An antibody Fv against a basic face of SinR

An arginine at the end of a short helix, with more arginines and lysines on a helix nearby, marks the site this antibody Fv addresses on SinR, a helix-turn-helix transcriptional regulator from Bacillota. Every structure and effect described here is predicted, and none rests on measured binding.

Target sequence: MSEFTLIVGKRIRKARKAKNLTLEELAERCGLHPAYIGQLERGVKNASLYTLEKIACALELSLTDLVGNSDIVTETAKTNIPADCRSIICTLPPQSHELVYELLKQIINLER

Starting Fv: VH: QVQLQQPGAELVKPGASVKLSCKASGYLDDDDDIHWVKQRPGHGLEWIGEIDPDKGETNYNEKIQKKATLTADKSSSTAFMQLSSLTSEDSAVYYCARSNHGYTLDVWGAGTTVTVSS VL: DILLTQSPAILSVSPGERVSFSCRASQSINNVVHWYQQRTNGSPRLLIKYASTLVSGIPSRFSGSGSGTDFTLSINSVESEDIANYYCQQNYDLPFTFGSGTKLEIK

The predicted pose of the binder on its target:
Amino acid sequence: MSEFTLIVGKRIRKARKAKNLTLEELAERCGLHPAYIGQLERGVKNASLYTLEKIACALELSLTDLVGNSDIVTETAKTNIPADCRSIICTLPPQSHELVYELLKQIINLER
Amino acid sequence: QVQLQQPGAELVKPGASVKLSCKASGYLDDDDDIHWVKQRPGHGLEWIGEIDPDKGETNYNEKIQKKATLTADKSSSTAFMQLSSLTSEDSAVYYCARSNHGYTLDVWGAGTTVTVSS
Amino acid sequence: DILLTQSPAILSVSPGERVSFSCRASQSINNVVHWYQQRTNGSPRLLIKYASTLVSGIPSRFSGSGSGTDFTLSINSVESEDIANYYCQQNYDLPFTFGSGTKLEIK
């Protein structure tokens, strides 16, 4: 399981509980199965950005609130560059994600 | 570091109720949960349920849902499990355990031995 | 419910030997299995999370592997302090479930 999946799941659970919603109530709002949302909260399944957008909407949050990195912050170990990079990418608007992806592909090609 | 304190033993009569406590020392994150696990002699471990001690939200194993009631008192950092209508099948060691955001049970209490005898 | 089947019920080995514990899930649970040690009169202790991740503070002689339905806990050189029951557990779906356990004995 990726750390990102766990962080997103924690945010879903925190936001759902802040609104005093059960899994069943959130599932009804999202058009998803309650068991599936439970799995997302536990970080044991990945969700598409489309699915995360539906959950964010139901929680009255932006997609950035769920997947954005308010945690790129000072608690990231200086030796954890991959987590820092992911955190930075998560704070960017969606159109910037394609740019970063293309940049990473070029770096990979140079190292081949 | 979090530690979970449980009383060692409870002796109760059939048909009665008992309320087991699990006191957290140290700091629980506001997204940590307290889980309860039953272990009968000669049997394995059985998950009873979980409670969010900050918000009070519970999830139960549906096979045992009506036997146990989970509560928490945030001011004393204590989670409780009430077992009702006790029978000899309820004689067991009951553990409480903490999960972090990954839902692994990384901190366990020493367990409370409940003995149901006439 | 997801059934976790552990076999055998008892493993008996000599000190210093390698031992492996088997856990089989009734359906695919990806890598969402965790391993616990419970010594006599003790509480369970988390050893391995997510099939293969060693928990901080656990001796490196412990390792885990597997995905899908078949999972293995291994001790590469058994010590006398390893005498215990070993349980696998899944939190892929509710209710969370444990295997029936495997007891490790030292000859």
């Amino acid at each position: 399981m990726s750390e990102f999946t766990l962080i997103v799941g924690k945010r879903i659970r925190k936001a759902r509980k802040a609104k005093n919603l059960t899994l069943e109530e959130l599932a009804e709002r999202c058009g998803l199965h309650p068991a599936y949302i439970g799995q997302l909260e536990r970080g044991v399944k990945n969700a598409s950005l489309y699915t995360l957008e539906k959950i964010a909407c139901a929680l009255e949050l932006s997609l950035t609130d769920l997947v954005g990195n308010s945690d790129i912050v000072t608690e990231t170990a200086k030796t954890n560059i991959p987590a820092d990079c992911r955190s930075i990418i998560c704070t960017l608007p969606p159109q910037s994600h394609e740019l970063v992806y293309e940049l990473l592909k070029q770096i990979i090609n140079l190292e081949r | 570091q979090v530690q979970l304190q449980q009383p060692g033993a409870e002796l109760v009569k059939p048909g009665a109720s008992v309320k087991l406590s699990c006191k957290a020392s140290g700091y629980l994150d506001d997204d940590d949960d307290i889980h309860w696990v039953k272990q009968r002699p000669g049997h394995g471990l059985e998950w009873i349920g979980e409670i969010d001690p900050d918000k009070g939200e519970t999830n139960y194993n549906e096979k045992i849902q009506k036997k146990a009631t989970l509560t928490a008192d945030k001011s004393s950092s204590t989670a409780f499990m009430q077992l009702s209508s006790l029978t000899s099948e309820d004689s067991a060691v009951y553990y409480c355990a903490r999960s972090n955001h990954g839902y692994t049970l990384d901190v366990w209490g020493a367990g409370t031995t409940v003995t149901v005898s006439s | 419910d997801i059934l976790l089947t552990q076999s055998p019920a008892i493993l008996s080995v000599s000190p210093g030997e390698r031992v492996s514990f088997s856990c089989r899930a009734s359906q695919s649970i990806n890598n969402v299995v965790h391993w616990y040690q419970q010594r006599t009169n003790g509480s369970p202790r988390l050893l391995i999370k997510y099939a293969s991740t060693l928990v901080s503070g656990i001796p490196s002689r412990f390792s885990g592997s597997g995905s899908g339905t078949d999972f293995t806990l291994s001790i590469n050189s058994v010590e006398s302090e390893d005498i215990a029951n070993y349980y696998c557990q899944q939190n892929y779906d509710l209710p969370f479930t444990f295997g029936s356990g495997t007891k490790l004995e030292i000859k």

Numbering is sequential along each chain. Binder residues carry VH or VL, and unprefixed residues belong to the target. The arginine is R42, which lies against VH Y103 and VL F96 and hydrogen-bonds to the backbone of VL N91 and VL Y92. The acidic VH D30, D31, D33, D52 and E57 face the helix bearing K10, R13, K14, R16 and K17. Each design is compared with its parent, the best design so far.

After VH G102Y and VH Y103H, both in CDR-H3, predicted binding improves. The new tyrosine packs on L6, which glycine only grazed. The histidine stays against R42 but gives up the old hydrogen bond and packing with R13, and VL D93 loses a hydrogen bond to Q39. Covering a leucine plausibly outweighs these losses, though neither mutation is tested alone. This design becomes the parent.

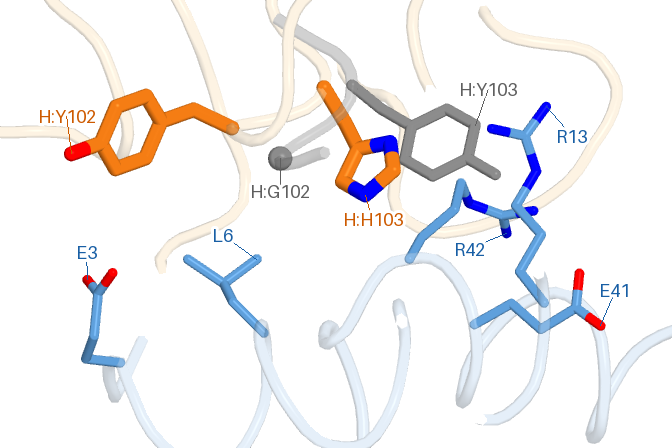
VH G102Y and VH Y103H near L6, R13 and R42, with old side chains gray, new ones orange and target residues blue. Throughout, dashed lines are the polar contacts of just the one model drawn; the text counts only contacts that most of the models share.

Against that parent, VH H103F with VL D93S is predicted to be about equivalent. Phenylalanine reaches L6 and R13 as well as R42, and the serine in CDR-L3 hydrogen-bonds to Q39. However, VH D31 loses its packing on K10 and a backbone hydrogen bond to R13, so gains and losses may cancel. The parent stays.

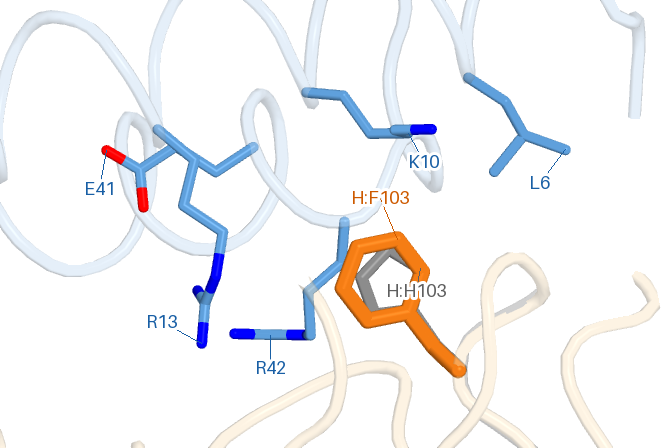
VH H103F among L6, K10, R13 and R42.

With VH H103W alone, the binder is expected to show roughly the parent's affinity. The larger ring spans K10, R13 and R42, whereas histidine meets only R42, but the backbone bond from VH D31 to R13 again disappears. The mutation is set aside.

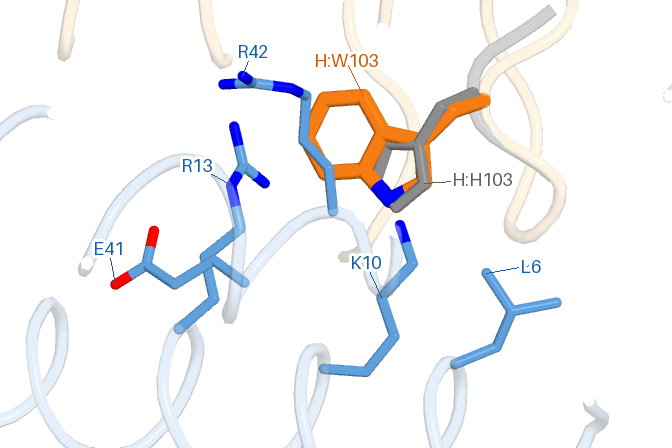
VH H103W beside K10, R13 and R42.

VL N91Q and VL F96L, both in CDR-L3, make a far looser binder by prediction. Both original residues engage R42, one through its backbone and one through its ring. The variant has no reliably modelled pose, so the loss cannot be traced to a contact, and the pair is dropped.

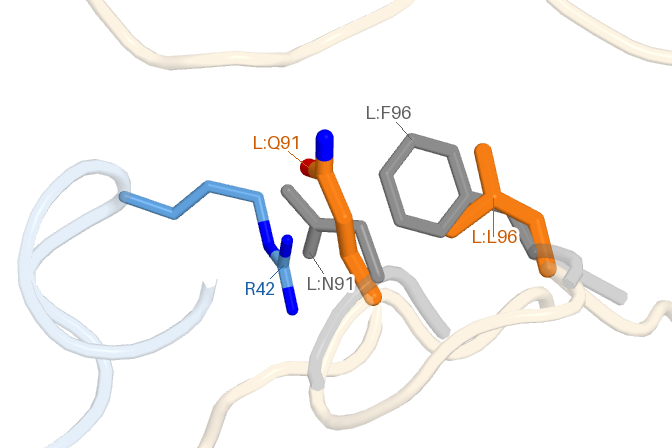
VL N91Q and VL F96L with R42.

Once VH D31E and VL F96G are introduced, the computed interaction weakens greatly. Glutamate in CDR-H1 preserves the aspartate's contacts, including the salt bridge to K10, while glycine leaves nothing to pack on R42. Loss of the ring is the likelier cause, since aromatic faces suit arginine's flat, charged group. Neither mutation is kept.

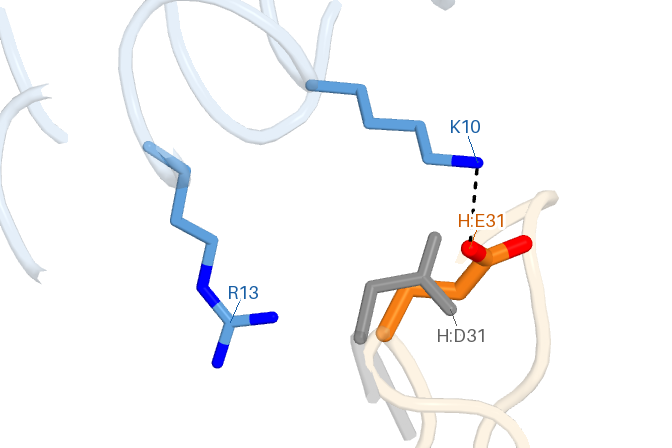
VH D31E beside K10 and R13.

VH D31S with VL N91D yields a much looser predicted binder. Serine removes a charge that paired with K10, and aspartate adds one at a position whose backbone holds R42. No dependable pose emerges to show which matters, and the parent stands.

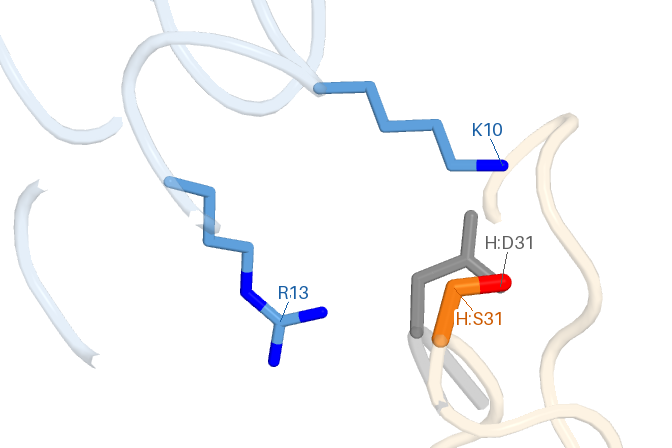
VH D31S with K10 and R13, the variant laid onto the parent's pose.

Binding after VH H101F is predicted to improve. In the parent, this CDR-H3 histidine only brushes L6. Phenylalanine packs on E3, L6, I7 and K10, and the neighboring VH Y102 gains a hydrogen bond to E3. A nonpolar ring probably suits the patch formed by leucine, isoleucine and the lysine's hydrocarbon stem. This design is the new parent.

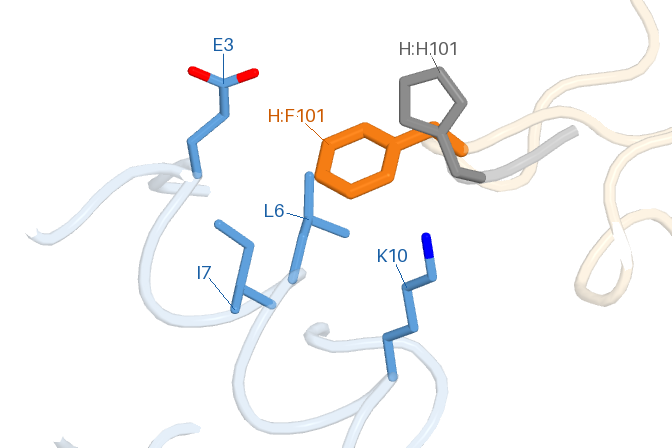
VH H101F against E3, L6, I7 and K10.

Relative to it, VH K55E with VH E57I in CDR-H2 is computed to be far worse. Both positions still pack on K17, but isoleucine cannot make the glutamate's salt bridges to R16 and K17, and the new acid at VH 55 forms none. VH D31 also loses its backbone bond to R13. Placement of the charge seems to matter, and the pair is discarded.

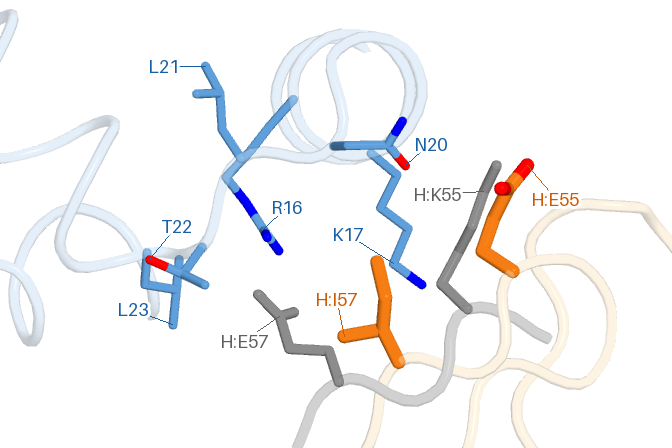
VH K55E and VH E57I near R16 and K17.

After VL N30Y and VL N91P, the binder is expected to show a large loss in affinity. VL 30, in CDR-L1, merely shifts its glancing contact from V44 to K45. Proline keeps the backbone bond to R42, and VH Y102 and VL Y92 even gain contacts. The contacts do not explain the loss, though proline may strain the loop. The parent stays.

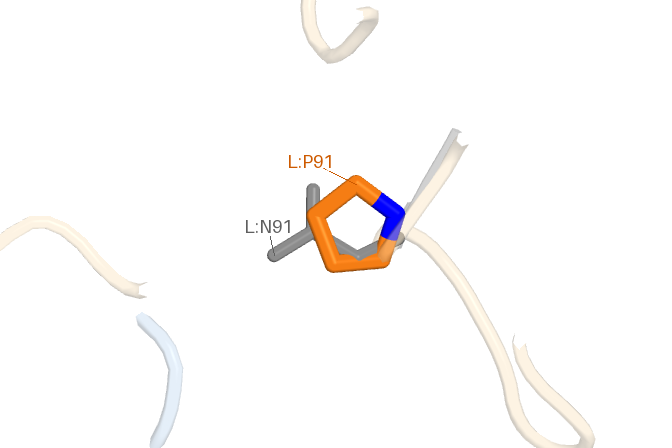
VL N91P, with no target residue close enough to be drawn.

VH H103W with VL N31D makes a tighter binder by prediction. Tryptophan again spans K10, R13 and R42, and VH D31 again loses its backbone bond to R13. In CDR-L1, aspartate packs on M1 and hydrogen-bonds to its backbone, where asparagine made only slight contact. VH Y102 also settles onto M1 and E3. Tryptophan alone was neutral, which points toward the aspartate, but that was in an earlier parent. Both mutations are carried forward.

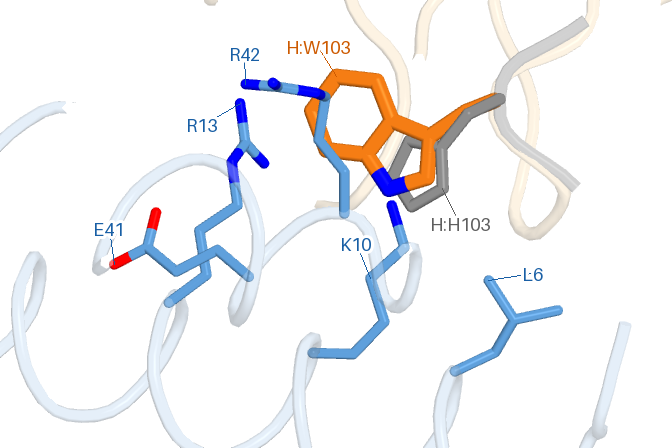
VH H103W with L6, K10, R13 and R42.

Once VH Y102I and VL N91G are introduced, the modelled interaction weakens sharply. Isoleucine keeps L6 but loses M1 and E3, including the hydrogen bond. Glycine loses the backbone bond to R42, and the bonds from CDR-L3 to Q39 and K45 rearrange. Either mutation could be responsible, and both are dropped.

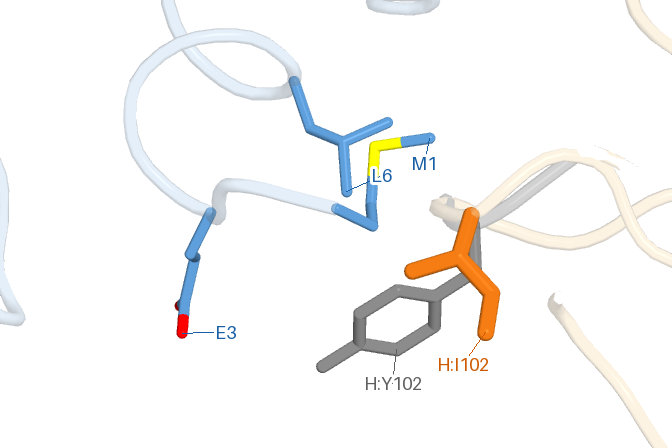
VH Y102I near M1, E3 and L6.

VL D93N yields a binder predicted to match the parent. The amide hydrogen-bonds to Q39, which the aspartate hardly reaches. As with serine earlier, this bond brings no evident gain, and the mutation is not retained.

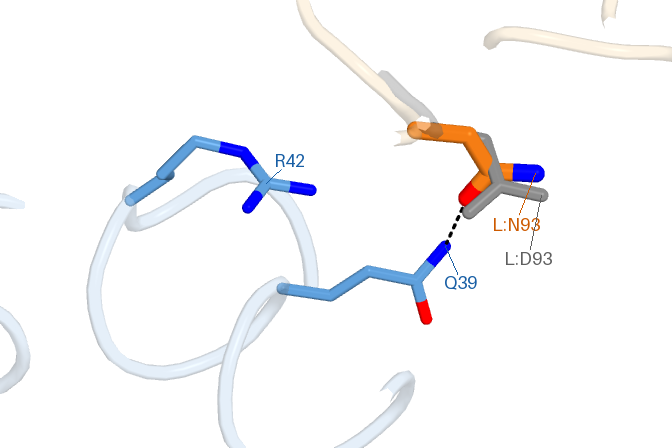
VL D93N beside Q39 and R42.

Predicted binding after VL N91Y is reduced. Tyrosine keeps the backbone bond to R42 and adds packing on R42 and V44, while VH Y102 loses M1. The bulkier ring may disturb the neighboring fit, so asparagine stays.

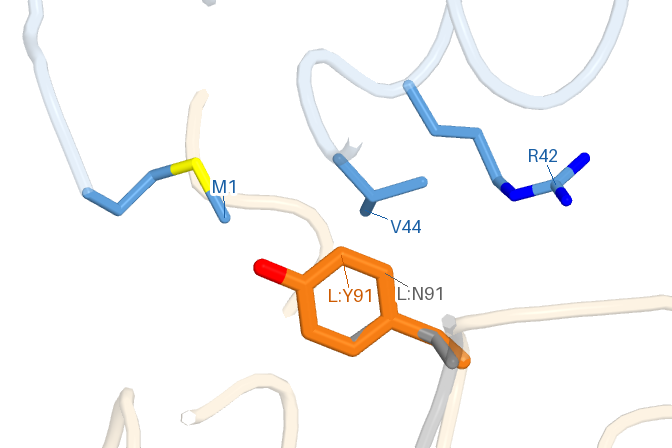
VL N91Y with M1, R42 and V44.

Against the parent, VH E57D with VL L94F is computed to be much worse. The shorter acid keeps the salt bridge to K17 but no longer reaches R16. Phenylalanine in CDR-L3, like leucine, scarcely meets R42, and both VH Y102 and VL D31 lose packing on M1. The shortened reach is a plausible contributor, though it is not isolated. The parent stands.

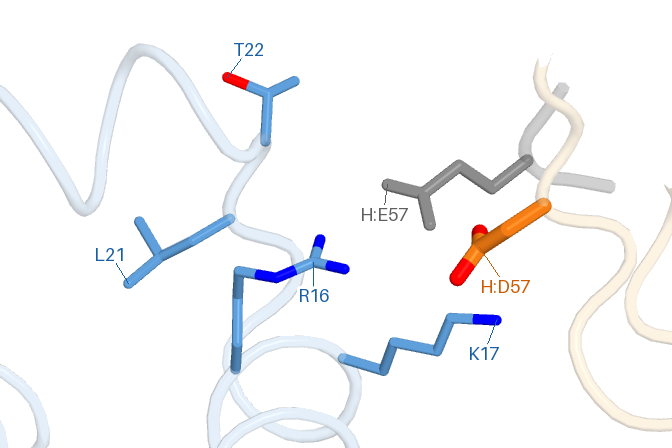
VH E57D near R16 and K17.

After VH W103Y and VL D31N, the binder is expected to lose affinity. Tyrosine keeps K10 and R42, trades R13 for L6 and hydrogen-bonds to the E41 backbone, while VH D31 regains its bond to R13. Asparagine loses its hold on M1, as does VH Y102. This again suggests that M1 matters, without separating the two mutations, and neither is kept.

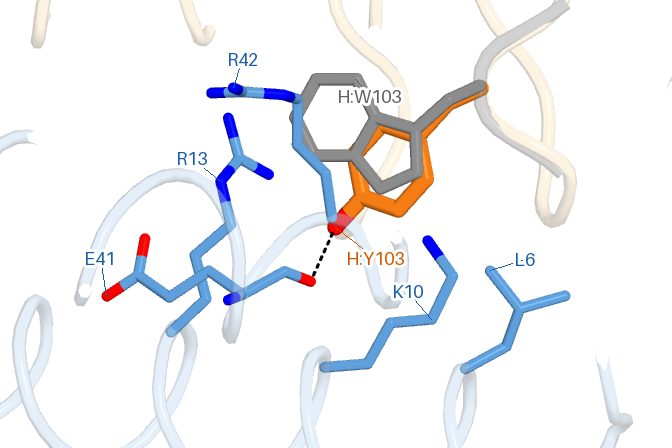
VH W103Y among L6, K10, E41 and R42.

The best design overall carries VH H101F, VH G102Y, VH Y103W and VL N31D. It has a confidently modelled interface and is predicted to bind far better than the starting Fv.

Final Fv: VH: QVQLQQPGAELVKPGASVKLSCKASGYLDDDDDIHWVKQRPGHGLEWIGEIDPDKGETNYNEKIQKKATLTADKSSSTAFMQLSSLTSEDSAVYYCARSNFYWTLDVWGAGTTVTVSS VL: DILLTQSPAILSVSPGERVSFSCRASQSINDVVHWYQQRTNGSPRLLIKYASTLVSGIPSRFSGSGSGTDFTLSINSVESEDIANYYCQQNYDLPFTFGSGTKLEIK

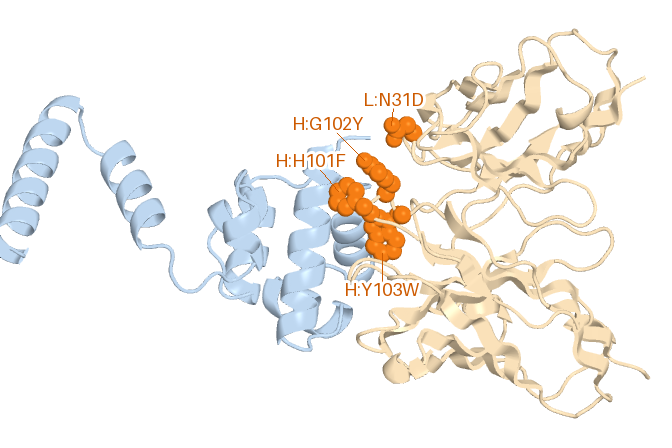
The final complex, with the target pale blue, the binder pale orange and the side chains that differ from the start as orange spheres.

The predictions favor a binder that combines rings with well-placed acids. Phenylalanine at VH 101 covers L6, I7 and K10, and tyrosine at VH 102 reaches M1, E3 and L6. VH 103 accepts several aromatic side chains, with tryptophan in the best design alongside VL D31, which holds M1. The basic helix is met by VH D31 at K10, VH D33 at R13, VH D52 at K17, and a glutamate at VH 57 long enough to bridge R16 and K17.

Around R42, the predictions favor keeping the ring of VL F96, the backbone bonds of VL N91 and VL Y92, and the asparagine itself at VL 91, while VL 93 tolerates small polar substitutions. Every design that replaces VL N91, VL F96 or VH E57 fares worse, although only VL N91Y is tested alone. Those replacements are best avoided, even when they add contacts.